The starting design was a nanobody modelled against a 3-hydroxyacyl-ACP dehydratase of the FabZ family from Buchnera aphidicola.

Target sequence: MIFFFFGHFPKKYIFPGVLIVESIAQSSGFLLMYSKKNTAFSNKICGLTGIYKTSFINPVYPGDQMIVESYFKKELSGIYVFSGIVMVKKKIVCRSTISLALL

Starting nanobody: DVQLVESGGGLVQPGGSLRLSCAASGFTSSIYLMGWFRQAPGKEREFIGSINVRIPMIFYAVSEKGRFTISRDNSKNTLYLQMNSLRPEDTAVYYCAAFAIRSGGRAIMYWGQGTLVTVSS

Structure prediction before any mutation:
Amino acid sequence: MIFFFFGHFPKKYIFPGVLIVESIAQSSGFLLMYSKKNTAFSNKICGLTGIYKTSFINPVYPGDQMIVESYFKKELSGIYVFSGIVMVKKKIVCRSTISLALL
Amino acid sequence: DVQLVESGGGLVQPGGSLRLSCAASGFTSSIYLMGWFRQAPGKEREFIGSINVRIPMIFYAVSEKGRFTISRDNSKNTLYLQMNSLRPEDTAVYYCAAFAIRSGGRAIMYWGQGTLVTVSS
């Protein structure tokens, strides 16, 4: 998996959008599980349950550094919704809304 | 196991700057995220942000972003937190954390012992 990206798009490749969304989900889960007092979440795992309004606005190239800002939106019956904005050099490259659940 | 050791905390005047460091040692090849948290007296622990060690992505929690910058040494074993324009409300114990995948696919969180930052005149 890790090297599939480099082998699939040599030289002029654009960073795959699915990896951007996956990384937002991982960091949002990190935020969810380990902020606050942690007691409510100590014995649970976090799973991605949905990807919603996602747009890849500008391409991401090798050498680019992505900065993600994530915004907790709401919780509905154990489903936690985050909205994220991804930037490279202060330009938006991706907007995504995802949902996570504690399993 | 992974060991995390924070340093760089101390007393600083309002408006000042500090750079915190987190040295990772041990089984560091299992780490895929590193991050910073802080906990002020009487407050819940607050996530500051994280860096992915496998892709070029830094994640910041929505807060007073713009004053704090996360970075990682290319040697891959040291995480930094640059804090500028410090305010008394930034007084807290700052913790480094690492999220690792171990054998069997189990995810484990490692924590440092924390470094105290005091912002006071």
């Amino acid at each position: 998996m890790i090297f599939f990206f480099f082998g699939h798009f040599p030289k002029k490749y654009i960073f795959p959008g699915v990896l951007i969304v996956e990384s937002i989900a991982q960091s949002s889960g990190f935020l969810l599980m380990y902020s606050k007092k942690n007691t409510a979440f100590s014995n649970k795992i976090c799973g991605l349950t949905g990807i919603y309004k996602t747009s890849f606005i500008n391409p991401v190239y090798p050498g680019d550094q992505m900065i993600v800002e994530s915004y907790f939106k709401k919780e509905l019956s154990g489903i936690y919704v985050f909205s994220g904005i991804v930037m490279v050099k202060k330009k938006i490259v991706c907007r995504s809304t995802i949902s996570l659940a504690l399993l | 196991d992974v060991q995390l050791v924070e340093s760089g905390g101390g007393l600083v005047q309002p408006g000042g700057s500090l750079r915190l460091s987190c040295a990772a040692s041990g089984f560091t090849s299992s780490i895929y995220l590193m991050g910073w948290f802080r906990q002020a007296p009487g407050k819940e622990r607050e996530f500051i942000g994280s860096i992915n060690v496998r892709i070029p992505m830094i994640f910041y929690a929505v807060s007073e972003k713009g004053r704090f910058t996360i970075s990682r040494d290319n040697s891959k074993n040291t995480l930094y937190l640059q804090m500028n324009s410090l305010r008394p409300e930034d007084t807290a114990v700052y913790y480094c954390a690492a999220f690792a995948i171990r054998s069997g696919g189990r995810a484990i969180m490692y924590w440092g012992q924390g470094t105290l930052v005091t912002v006071s005149s």

Numbering runs sequentially along each chain, not by an antibody scheme. The binder's CDR2 lay along a target strand, with P56, I58 and the neighbouring framework residue Y60 forming backbone hydrogen bonds to target M66 or V68. Between them, binder M57 and F59 reached toward a target helix at S23 and S27. Farther along that helix, target F30 and Y34 met a largely hydrophobic binder face that included L33, F37, F47, F99, M109 and W111.

All structures here are computational estimates, as is every gain, loss or neutral effect; none was measured.

## Step 1: L33I/G35K

The CDR1 changes L33I/G35K were predicted to impair binding. Binder L33 had rested against target F30, which G35 only grazed. The variant could not be placed reliably. A lysine beside that aromatic ring may have been unwelcome, but neither change was tested alone.

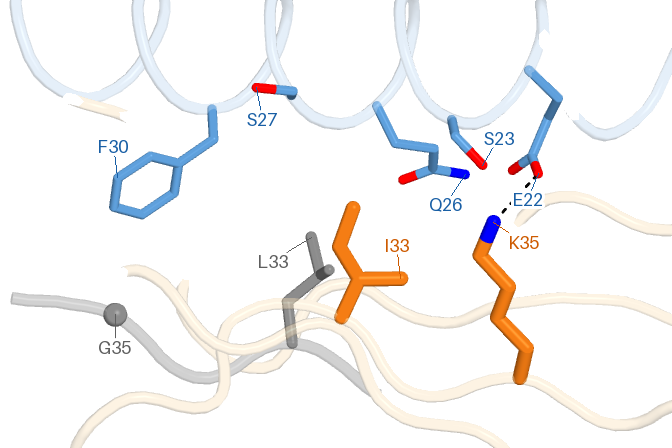
L33I/G35K near target Q26, S27 and F30, with old side chains gray, new ones orange and target residues blue. These views use one predicted model apiece and draw its polar contacts as dashes; only those that persist from model to model count as bonds in the text.

## Step 2: F59Y

With F59Y in CDR2, predicted binding was essentially unchanged, and the parent sequence was kept. Tyrosine preserved the packing against target S27, S28, V68 and S70 and added hydrogen bonds to S28 and S70. These may only have repaid the cost of taking its hydroxyl out of water.

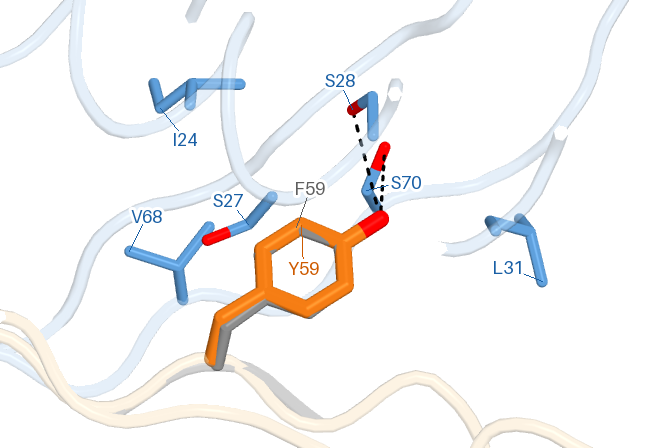
F59Y among target S27, S28, V68 and S70.

## Step 3: P56T/I58L

P56T/I58L was disfavored by the calculation. Both original residues had lain against target Q65 and paired with the strand backbone, and no dependable pose emerged without them. Losing proline's rigidity or isoleucine's strand-favoring branch could have loosened that pairing.

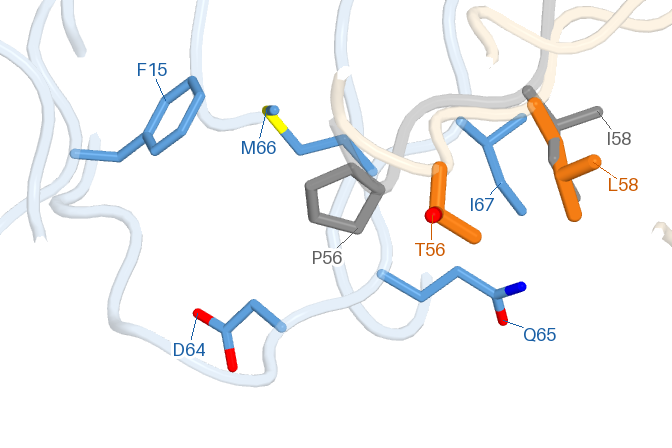
P56T/I58L beside target Q65, M66 and I67.

## Step 4: L33R

When L33R was introduced, computed binding went down. Leucine had given target F30 a nonpolar partner, whereas the arginine variant's placement was uncertain. A long, charged side chain probably suited this patch poorly.

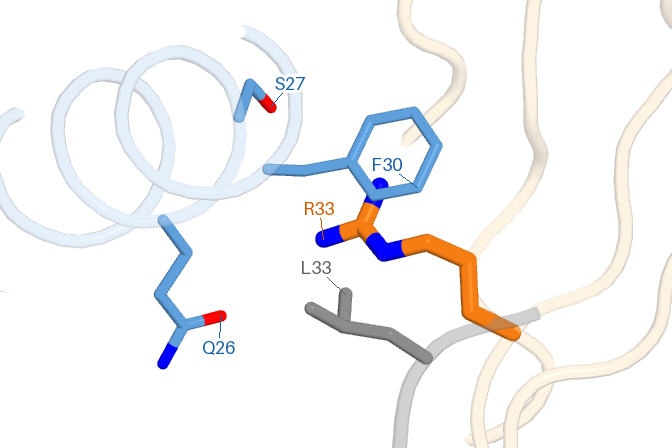
L33R near target Q26, S27 and F30.

## Step 5: M57P

M57P reduced predicted binding. Methionine had bridged target I20 and S23 in the helix and M66 and V68 in the strand. The new contacts could not be established, but proline restricts the backbone and may have distorted the paired stretch of CDR2.

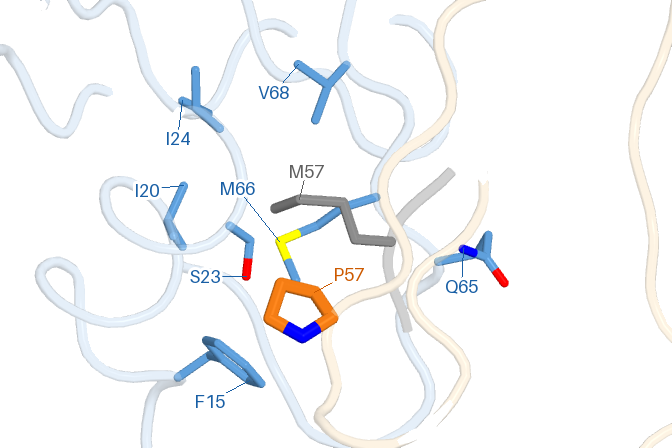
M57P laid onto the parent's pose, among target I20, S23, M66 and V68.

## Step 6: Y32M/I55V

Y32M/I55V left predicted affinity about level and was not carried forward. In CDR1, Y32 had only brushed target Q26, and methionine found no lasting contact. In CDR2, valine met target F15 as isoleucine had, suggesting that either branched side chain would serve. Binder P56 also picked up target F15, and binder M57 target I24, without evident benefit.

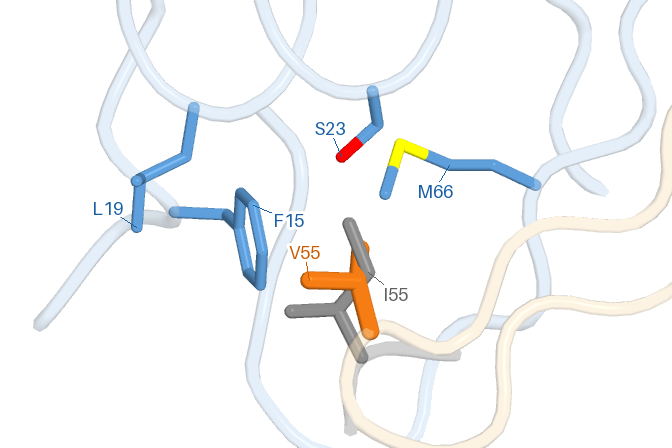
I55V near target F15, L19 and S23.

## Step 7: R54K/I58P

With R54K/I58P, predicted affinity fell. Binder R54 had scarcely reached target I2, while I58 had formed backbone hydrogen bonds with target M66 and V68. The variant had no trustworthy pose. Proline lacks the amide hydrogen used in strand pairing, making it the likelier cause, though it was not isolated.

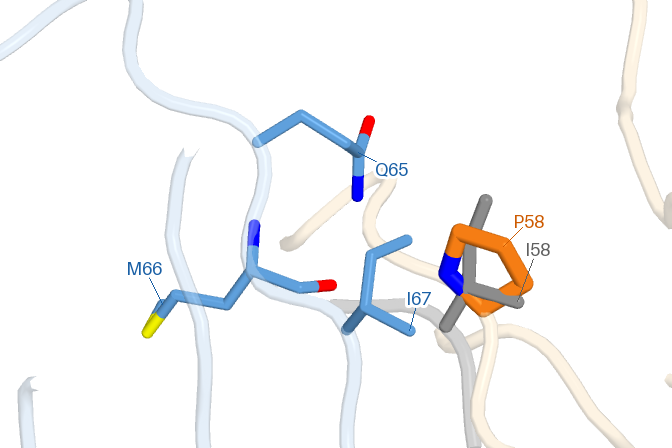
I58P laid onto the parent's pose, beside target Q65, M66 and I67.

## Step 8: S50E/F59N

The CDR2 pair S50E/F59N was predicted to impair binding. Binder S50 had touched target F30, and F59 had filled space between helix and strand. The resulting complex was poorly defined; a charge beside the target's ring, the loss of the binder's ring, or both could have been responsible.

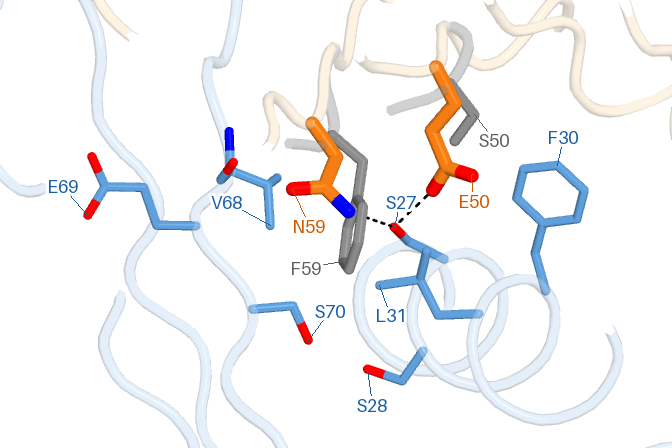
S50E/F59N near target S27, F30, V68 and S70.

## Step 9: M57A/F59H

M57A/F59H was predicted to improve binding greatly, and the variant became the parent sequence. Of methionine's target partners, alanine kept only M66. Histidine retained target S27 and V68 but exchanged S28 and S70 for L31 and E69.

The pose shifted as well. Binder N52 gained a hydrogen bond to target Q26, binder R45 a backbone hydrogen bond to target Y34, and binder I55 contact with target E22. Binder P56 and V62 stopped packing against target Q65 and S70, respectively. Smaller side chains may have let the nanobody settle more favorably, although neither change can be credited alone.

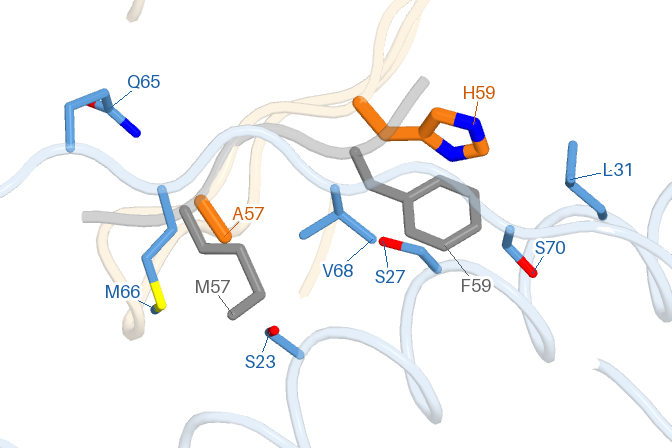
M57A/F59H among target S27, L31, M66 and V68.

## Step 10: M109F

With M109F in CDR3, predicted affinity rose, and the change was kept. Phenylalanine maintained methionine's contacts with target F30 and Y34 and added M33. Its broad ring probably covered this hydrophobic helix face better, outweighing the loss of the hydrogen bond from binder R45 to target Y34.

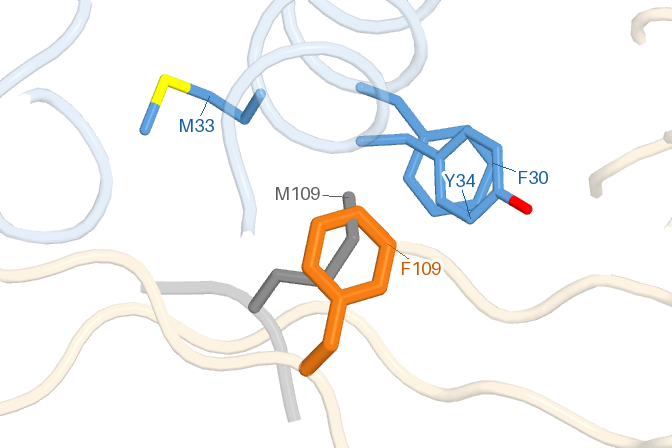
M109F against target F30, M33 and Y34.

## Step 11: L33D/P56L

L33D/P56L was strongly disfavored by the calculation. In the parent sequence, L33 lay against target Q26 and F30, while P56 touched target F15 and M66 and made backbone hydrogen bonds to Q65 and M66. No reliable arrangement was found for the variant. Burying a carboxylate and freeing the proline's backbone may each have been costly.

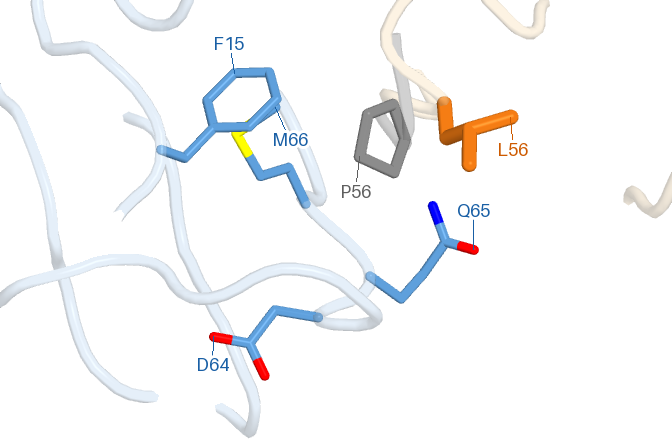
P56L near target F15, Q65 and M66.

## Step 12: S50R/I55T

After S50R/I55T, computed binding went down sharply. Binder S50 had adjoined target F30, and I55 had covered target F15, E22 and S23. The new pose was unresolved. Arginine may have brought charge into a nonpolar patch, while threonine offered less hydrophobic surface than isoleucine.

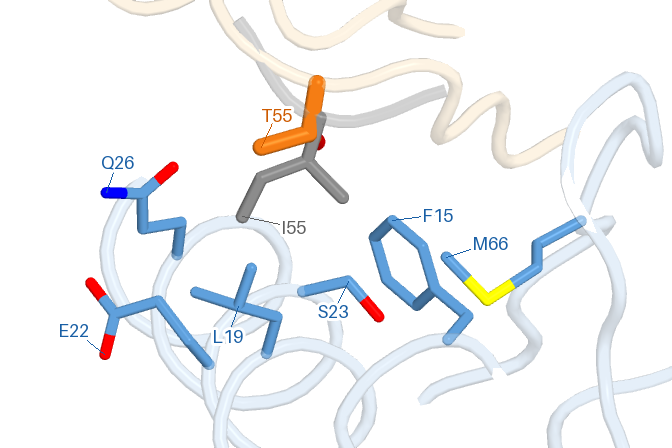
I55T laid onto the parent's pose, near target F15, E22 and S23.

## Step 13: V53L/I108E

V53L/I108E improved predicted binding, and both changes entered the parent sequence. Neither position, in CDR2 and CDR3 respectively, touched the target consistently before or after. Elsewhere, binder R45 recovered its backbone hydrogen bond to target Y34, and binder H59 picked up target E69, as in step 9. Any effect was presumably indirect, since contacts at the changed positions did not explain it.

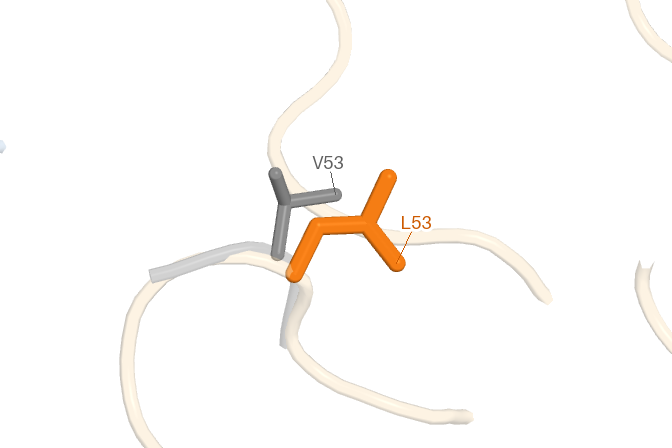
V53L, with no target residue near enough to be drawn.

## Step 14: I58L

With I58L alone, predicted binding was reduced. Leucine kept the backbone hydrogen bonds to target M66 and V68 and the contact with Q65, and added I67, but binder H59 lost target E69. Isoleucine branches closer to the backbone and may have held this strand in better shape.

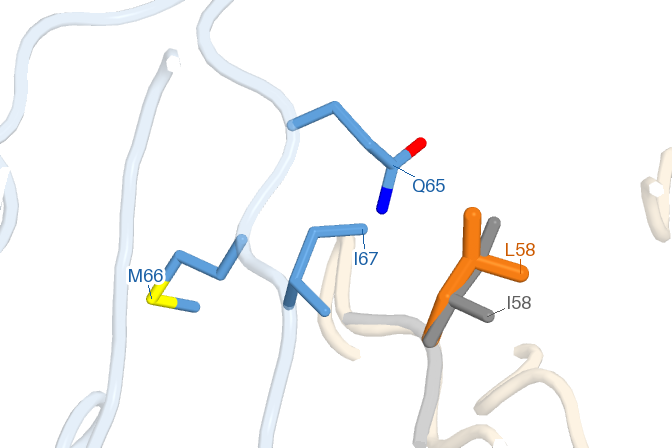
I58L beside target Q65, M66 and I67.

## Step 15: I58H

I58H lowered predicted affinity. The backbone pairing survived, but the side chain moved from target Q65 to I67. Although binder A107 gained target M33, binder L33 lost target Q26, S50 lost target F30, and P56 lost its hydrogen bond to target Q65. Histidine seemed to disturb the fit well beyond its own site.

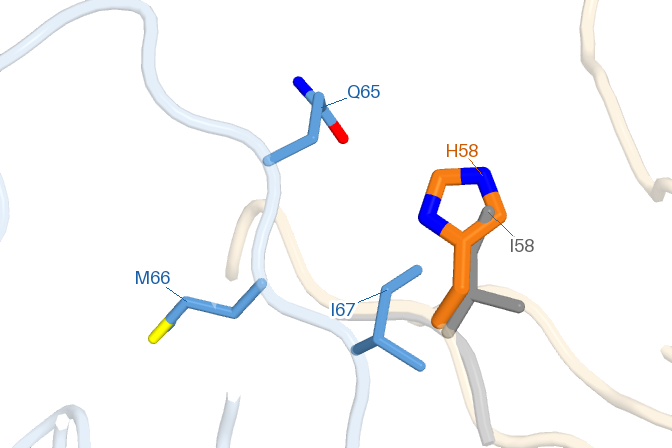
I58H beside target Q65, M66 and I67.

## Step 16: S50F/R54F

The calculation disfavored S50F/R54F. Binder F50 added target S27 to serine's contact with F30, while position 54 still had no steady partner. Binder L33, R45 and R106 lost their interactions with target Q26, Y34 and N43, respectively. The larger ring at position 50 may have wedged the surfaces apart, though it was not tested separately.

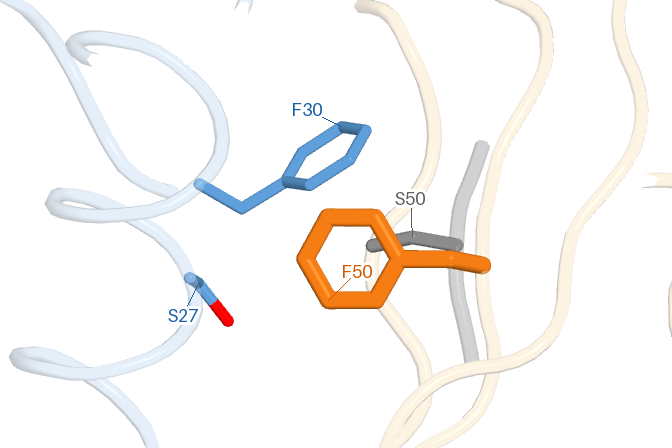
S50F near target S27 and F30.

## The resulting design

The best design came from step 13. It carried V53L/M57A/F59H/I108E/M109F, and its predicted binding was far better than at the start, with a confidently modelled interface.

Final nanobody: DVQLVESGGGLVQPGGSLRLSCAASGFTSSIYLMGWFRQAPGKEREFIGSINLRIPAIHYAVSEKGRFTISRDNSKNTLYLQMNSLRPEDTAVYYCAAFAIRSGGRAEFYWGQGTLVTVSS

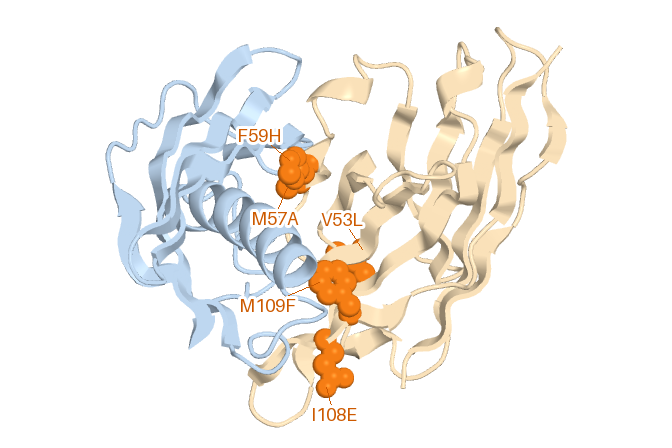
The whole final complex, with the target pale blue, the binder pale orange and side chains differing from the start as orange spheres.

The predictions favored a binder that paired CDR2 with the target strand at M66 and V68 while covering the helix around target F30, M33 and Y34. Along the strand, they favored keeping binder P56 and the β-branched I58, with a small alanine at 57 and histidine at 59 taken together. Isoleucine at 55 covered target F15, and valine appeared tolerable in the starting design. Against the helix, they favored nonpolar binder L33, a small S50 and an aromatic F109, supported by the unchanged F37, F47, F99 and W111. Binder L53 and E108 were favored as a pair despite lacking steady target contacts.

The calculations argued against proline at binder position 57 and against every replacement tried at 58, even leucine. Variants that replaced P56, put charge at 33, 35 or 50, or added bulk at 50 were also disfavored, although among these only L33R was tested alone.